Scientist: The target is an AMP-binding enzyme from the Terrabacteria group, or possibly one domain of it.

Target sequence: MIVDGWLATGDRMSTNGDGVLTFVGRTKQIIVHDGSNICPQEVEDALQEHPDVSGAVAVGIHDLVHGENVRAYVTLLPNDPAPTESELITFARDRIGYKAPTSIVVLDQLPLNATGKVNRVAIRAMANQAAS

Starting minibinder: RSFRERFFRALDSFLKGKGFHDFEIFLNKVLNKGLPDMAIILIPEDQKVSEDDFRAIKAFVRDFIANDPDSPFDVNRFPIEIVLVPNQ

Structure prediction before any mutation:
Amino acid sequence: MIVDGWLATGDRMSTNGDGVLTFVGRTKQIIVHDGSNICPQEVEDALQEHPDVSGAVAVGIHDLVHGENVRAYVTLLPNDPAPTESELITFARDRIGYKAPTSIVVLDQLPLNATGKVNRVAIRAMANQAAS
Amino acid sequence: RSFRERFFRALDSFLKGKGFHDFEIFLNKVLNKGLPDMAIILIPEDQKVSEDDFRAIKAFVRDFIANDPDSPFDVNRFPIEIVLVPNQ
């Protein structure tokens, strides 16, 4: 179903008119995993409770079986030892159960706008590259 | 100057030389095993980036990474994503 120029909304990111739209932060923010709606903010908040996590962004990535899986992009504070992906997933799972990420990518820095907020278009571009 | 500073200066100058403006450049290093580092370039869609422009920008980035002796990136495992974005 197409709503305001969205085709199956949220499963592609590109320029205007190419299937990647600027509605980032509304219809595309909700992640649908096994038919359940997951709010990215809930995942991000859970991860940011971890003392070693300095930033977190959650997105849905297309999955043939589940519809979408949750992927989180995180930055870590310097720590020795740094938490592993598995430790971070377990941490989130203990707090939000099935909504926890199935994969976590650790970045040296999040892509930020001039205002200091995460540039979600850039995050979506990263997610699209990994899906191919 | 660090590699990042040289890269951003060089790419900014290259894009401006092609007549582009108000673009954003991100250079991301992925710290987990098995995932590539990447560059992301956001260009306002009203600036009409041609297929030749896409090729030239990607070639410029690859050449810069390959030829800079202090580059921490592997040019053979370095996706370059150019995204045309709305002007809002």

The structures and every verdict on binding come from computation, not experiment. What does Phe26Gly/Asn28Asp do to the binder?

Colleague: That variant is predicted to bind far worse. In the starting design's first strand, Phe26 sits against the target's Pro111, Leu112, Asn119 and Ala122, and Asn28 against Met126. Afterward, no reliable pose emerges. Losing the ring and adding charge beside a greasy patch could both hurt.

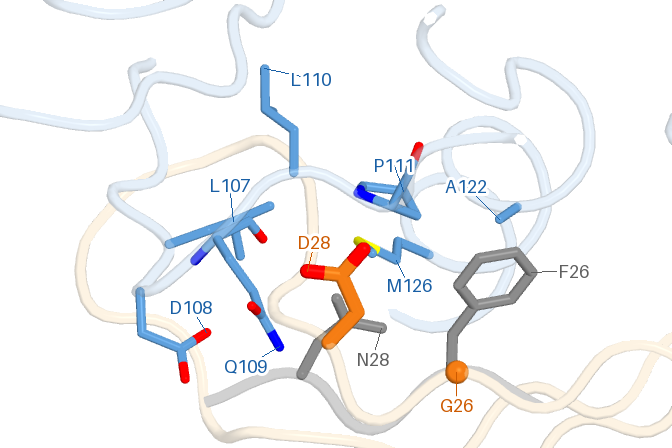
Phe26Gly/Asn28Asp overlaid on the earlier pose near target Pro111, Ala122 and Met126, with old side chains gray, new ones orange and target residues blue. These views use one predicted model apiece and draw its polar contacts as dashes; the discussion ignores those that don't recur across predictions.

Scientist: What about Arg4Tyr, in the first helix?

Colleague: It is predicted to bind worse. Arg4 forms a salt bridge with the target's Asp108. Tyrosine has no positive charge to offer, makes no lasting contact, and the binder shifts.

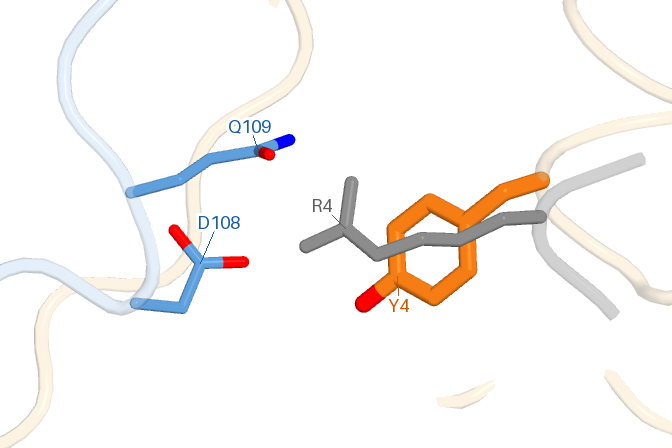
Arg4Tyr beside target Asp108 and Gln109.

Scientist: And Leu42Lys, in the second strand?

Colleague: The swap is predicted to be very harmful. Leucine rests on the target's Val121, whereas lysine leaves the binder without a convincing placement. A long, charged side chain probably suits that nonpolar spot poorly.

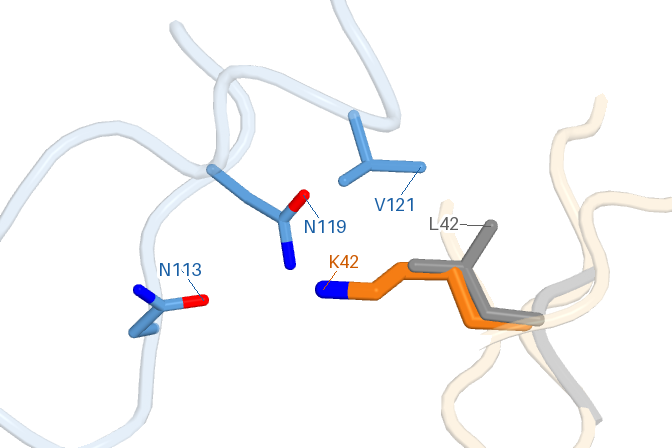
Leu42Lys overlaid on the earlier pose near target Asn113, Asn119 and Val121.

Scientist: How does Ile40Leu fare on the same strand?

Colleague: Worse binding is predicted. Both side chains touch Ala122, Ala125 and Met126 on a target helix, but the pose moves and the binder's Pro79 leaves target Gln129. Isoleucine branches closer to the backbone, which may suit both the strand and the fit.

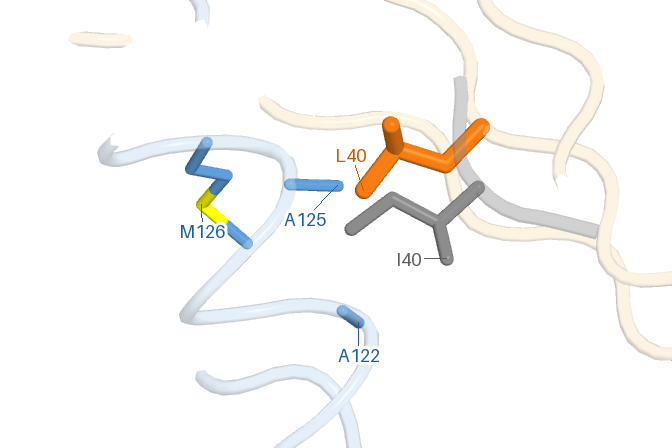
Ile40Leu against target Ala122, Ala125 and Met126.

Scientist: What happens with Val83Ala, in the third strand?

Colleague: This one is predicted to be deleterious. Valine only grazes the target's Val121 and Ala125, while alanine meets target Val24 in a shifted pose. The binder picks up contacts elsewhere, but its Ile40 loses Ala125. Valine's bulk may help seat the strands.

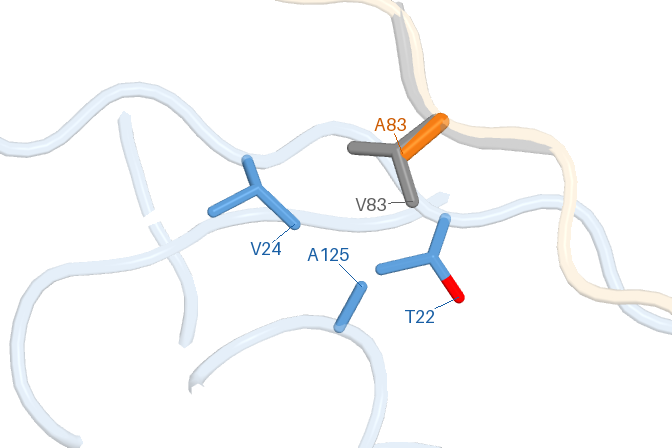
Val83Ala near target Thr22, Val24 and Ala125, with the old binder overlaid on the new pose.

Scientist: Suppose the swap is Phe26Leu.

Colleague: Then the binder is predicted to bind much worse, and its position becomes uncertain. Leucine is still hydrophobic, so greasiness alone seems insufficient. Spanning the target's Pro111, Leu112, Asn119 and Ala122 probably takes the broad, flat ring.

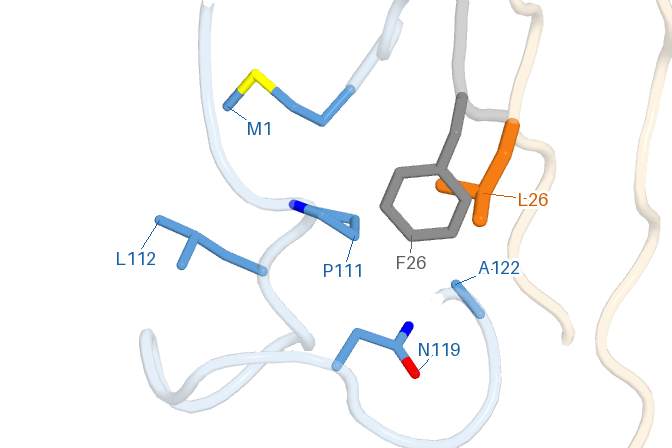
Phe26Leu among target Pro111, Leu112, Asn119 and Ala122.

Scientist: What does Arg4Glu give?

Colleague: A variant predicted to bind far worse. The bridge to target Asp108 gives way to no dependable pose at all. Tyrosine merely removes the attraction, whereas glutamate presumably adds repulsion, which would explain the larger loss.

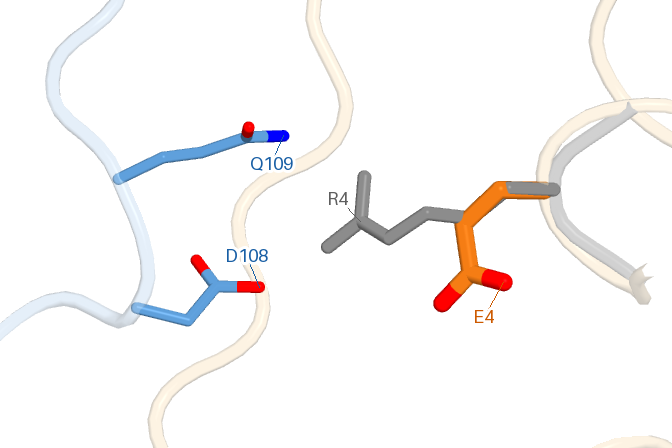
Arg4Glu overlaid on the earlier pose beside target Asp108 and Gln109.

Scientist: How about Leu42Glu/Glu81Ala?

Colleague: Together they are predicted to be harmful. Glu42 still touches the target's Val121 and adds a hydrogen bond to Asn119, while position 81, in the third strand, loses its faint contact with Gln129. The new bond may not repay putting charge against valine, though either swap could be responsible.

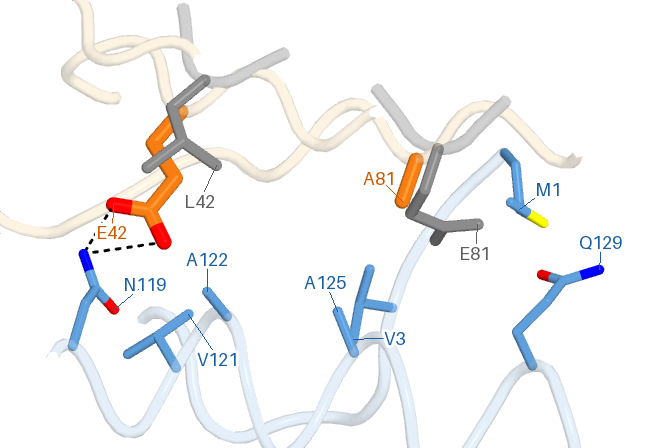
Leu42Glu/Glu81Ala near target Asn119, Val121, Ala125 and Gln129.

Scientist: And Glu24Phe, in the first strand?

Colleague: It is predicted to be strongly deleterious. The binder's glutamate hydrogen-bonds to target Asn119, which a phenyl ring cannot do, and the variant has no trustworthy pose. That site appears to prefer a polar partner.

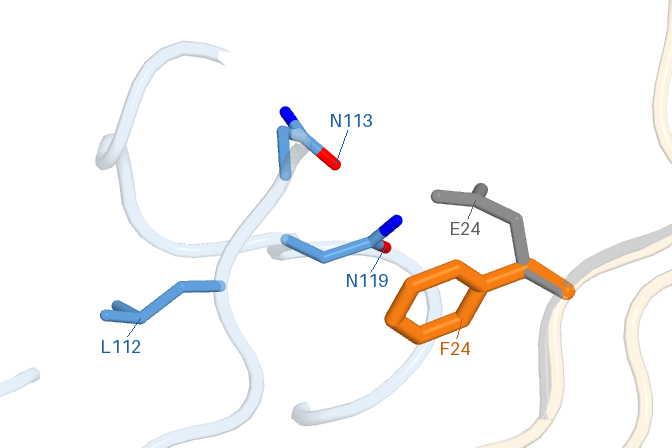
Glu24Phe overlaid on the earlier pose near target Leu112, Asn113 and Asn119.

Scientist: What comes of Leu42Val?

Colleague: It is predicted to bind better, and becomes the best design so far. Valine keeps the contact with target Val121, which the binder's Val85 now joins. Binder Arg4 and Glu81 also gain hydrogen bonds to Gln109 and Gln129, respectively. A compact, uncharged side chain that favors strands may let the binder settle more snugly.

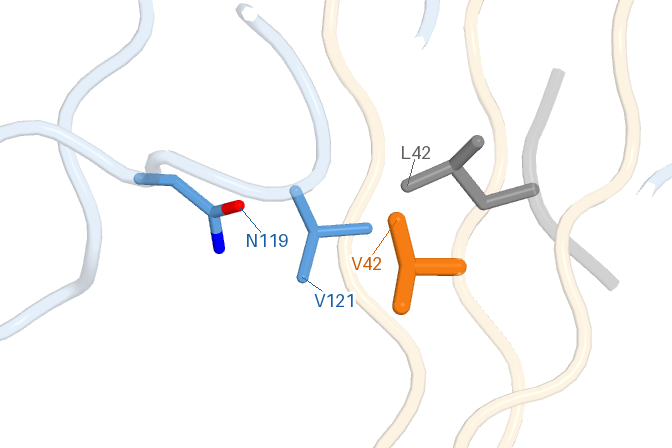
Leu42Val beside target Asn119 and Val121.

Scientist: With Val42 in place, what does Asn32Glu do?

Colleague: Much worse binding is predicted. From the loop after the first strand, Asn32 hydrogen-bonds to the backbone of target Ile104 and Val106, and lies against Val105 and Val106. With glutamate, no clear pose is found. It is longer and lacks the amide's hydrogen-bond donor, so it probably cannot grip that strand edge.

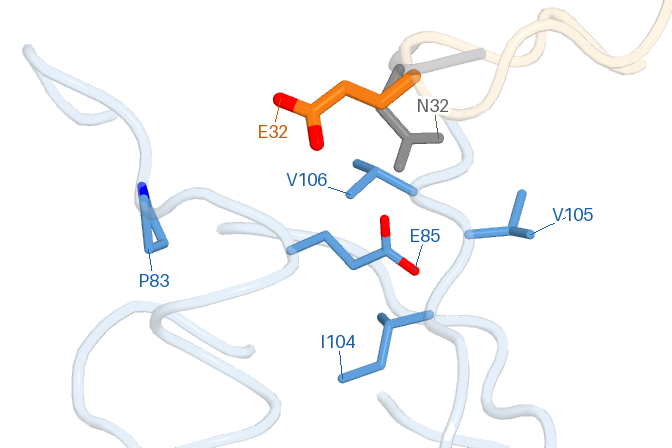
Asn32Glu near target Glu85, Ile104, Val105 and Val106.

Scientist: And Leu31Arg, next door?

Colleague: That swap is predicted to be harmful. Arginine keeps the backbone hydrogen bond to target Val106 and forms a salt bridge with Asp108, but gives up leucine's contact with Leu107. The pose shifts, binder Arg4 loses its own bridge to Asp108, and binder Phe54 leaves target Val20. The new bridge seems only to replace an existing one, at the cost of packing.

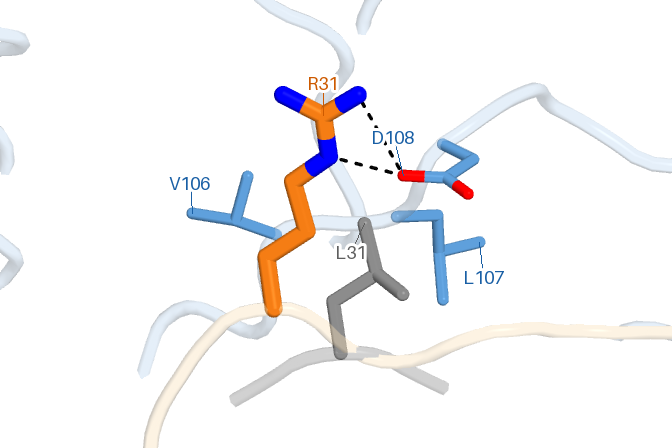
Leu31Arg beside target Val106, Leu107 and Asp108.

Scientist: What about Asn28Leu/Glu81Ile?

Colleague: The pair is predicted to be beneficial, making this the best design so far. Leu28 keeps the target's Met126 and also reaches Pro111. Ile81 trades a hydrogen bond to Gln129 for packing against Leu21, Ala125 and Gln129. Nearby contacts rearrange, with binder Lys33 meeting target Glu85. Both swaps plausibly cover nonpolar surface better, but their contributions cannot be separated.

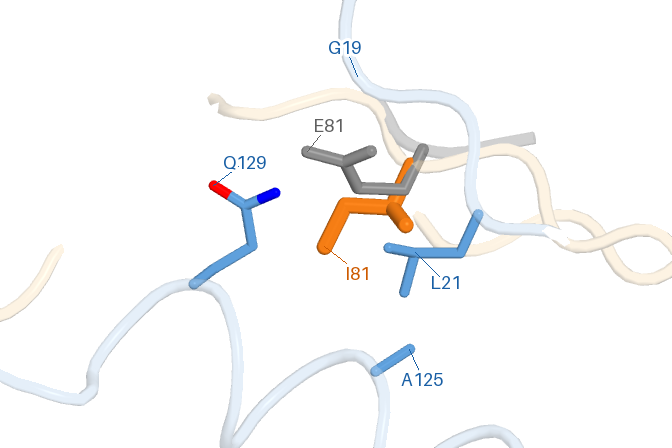
Glu81Ile among target Leu21, Ala125 and Gln129.

Scientist: Carrying Leu28, Val42 and Ile81 forward, how does Ile40His fare?

Colleague: It is predicted to bind far worse. Histidine holds on to target Met126 but loses Ala122 and Ala125. The binder moves, and its Ile81 also leaves Ala125. A polar ring seems a poor match for the surface those small alanines provide.

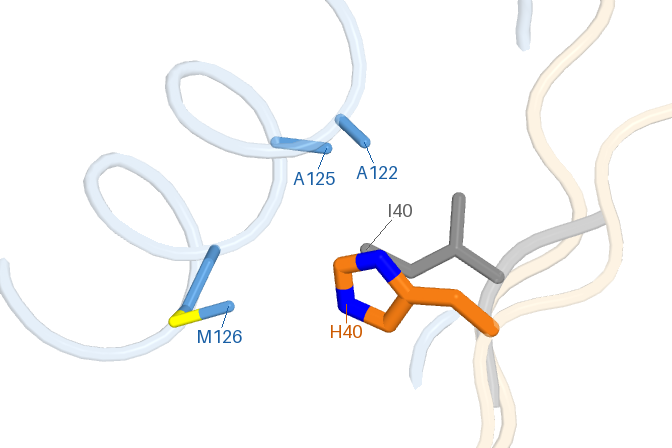
Ile40His near target Ala122, Ala125 and Met126.

Scientist: What is the effect of Asn32Lys/Val83Leu?

Colleague: The combination is predicted to be highly deleterious. Lys32 loses the hydrogen bonds to the target's backbone and only brushes Val106. Leu83 adds target Ala125 to the Val121 contact that valine now makes, but binder Val85 loses Val121. I suspect the missing asparagine, given the glutamate result, though Leu83 may contribute.

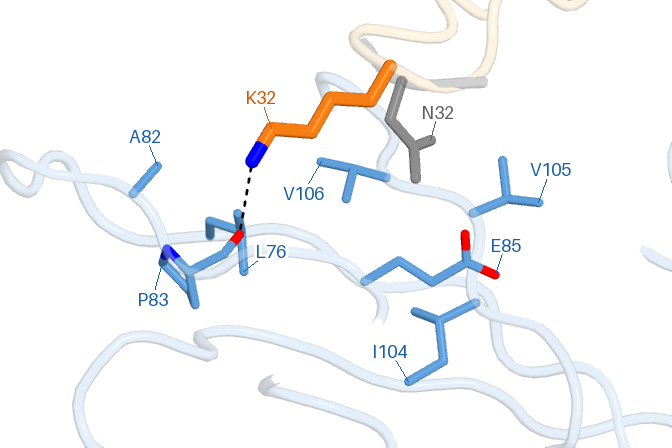
Asn32Lys near target Glu85, Ile104, Val105 and Val106.

Scientist: And Phe54Tyr/Lys58Asp, in the second helix?

Colleague: Those swaps are predicted to be neutral together, so the best design so far stays. Position 54 moves from the target's Asn16 and Val20 to Asp18 and Gly19, and position 58 loses its hydrogen bond to the Asp18 backbone. This edge may be tolerant, or the changes may offset each other.

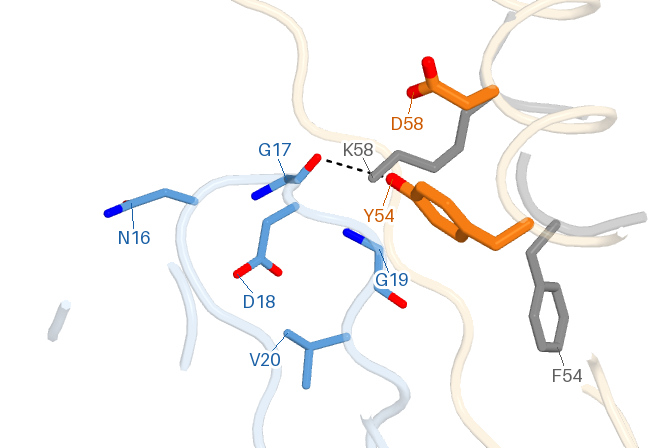
Phe54Tyr/Lys58Asp beside target Asn16, Asp18, Gly19 and Val20.

Scientist: What does Asn32Glu do now that Leu28 and Ile81 are present?

Colleague: Again it is predicted to bind far worse. This time there is a pose, with glutamate touching target Val106 but lacking asparagine's bonds to the backbone. Binder Lys33 also loses target Glu85. The added packing elsewhere apparently cannot compensate.

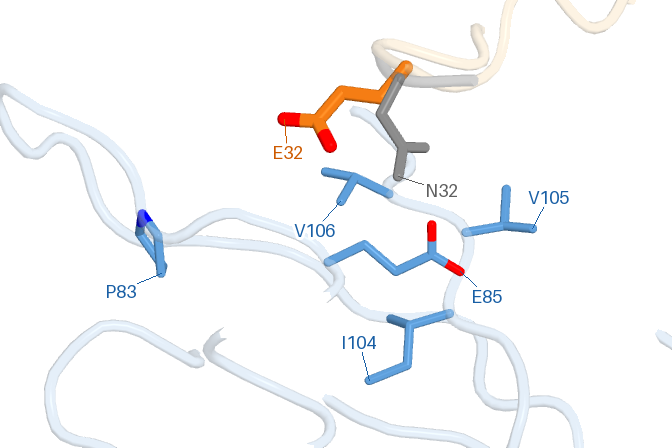
Asn32Glu beside target Glu85, Ile104, Val105 and Val106.

Scientist: How about Lys29Ala, in the same loop?

Colleague: The variant is predicted to bind worse. Alanine preserves the backbone hydrogen bonding and packing with target Asp108, so the contacts don't explain the loss. Lysine's positive charge near that aspartate might matter.

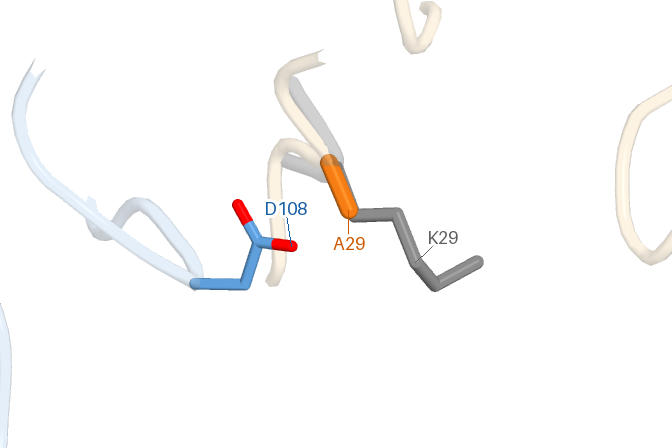
Lys29Ala beside target Asp108.

Scientist: And Asn32His/Ile40Val?

Colleague: That pairing is predicted to be harmful. His32 only skims the target's Glu85, Ile104 and Val106, without asparagine's hydrogen bonds. The shorter Val40 keeps Ala122 and Ala125 but no longer reaches Met126. Either loss could account for the result.

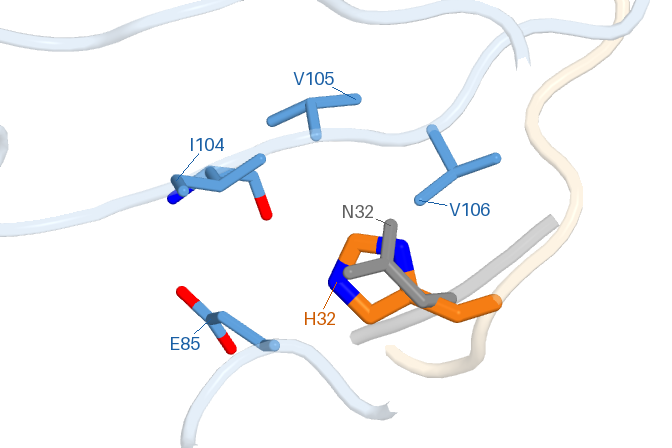
Asn32His near target Glu85, Ile104, Val105 and Val106.

Scientist: Which design is best overall?

Colleague: The one carrying Asn28Leu/Leu42Val/Glu81Ile. It is predicted to bind far better than the start, and its modelled interface is confident.

Its sequence: RSFRERFFRALDSFLKGKGFHDFEIFLLKVLNKGLPDMAIIVIPEDQKVSEDDFRAIKAFVRDFIANDPDSPFDVNRFPIIIVLVPNQ

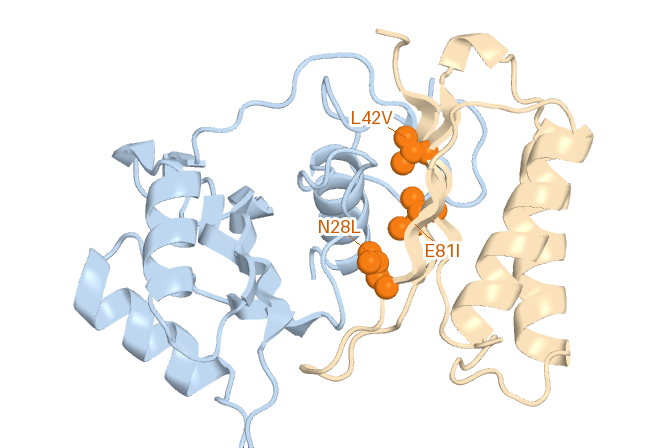
The whole final complex, with the target pale blue, the binder pale orange and side chains that differ from the start as orange spheres.

Scientist: So what does this target want from a binder?

Colleague: The predictions favor a closely fitted hydrophobic face. That means the binder's aromatic Phe26 against target Pro111, Leu112 and Ala122, Ile40 against Ala122, Ala125 and Met126, and a compact valine at 42. Leu28 and Ile81, favored as a pair, extend that face, while binder Val83 and Val85 cover target Val121.

They also favor hydrogen bonds along the target's exposed backbone. Binder Lys29 and Leu31 pair with Asp108 and Val106, and binder Ile82 and Leu84 with the stretch from Gly19 to Phe23. The short amide of binder Asn32 bonds to Ile104 and Val106, and every variant replacing it is predicted to bind worse. Around these, keep the binder's positive Arg4 and Lys29 near target Asp108, nonpolar Leu31 against Leu107, and polar Glu24 beside Asn119.

The predictions argue against negative charge at binder position 4, charge at 31 or 42, a polar ring at 40, and trimming 26 or 83. Even a similar side chain, such as leucine for Ile40, can be predicted to bind worse, so shape appears to matter alongside chemistry.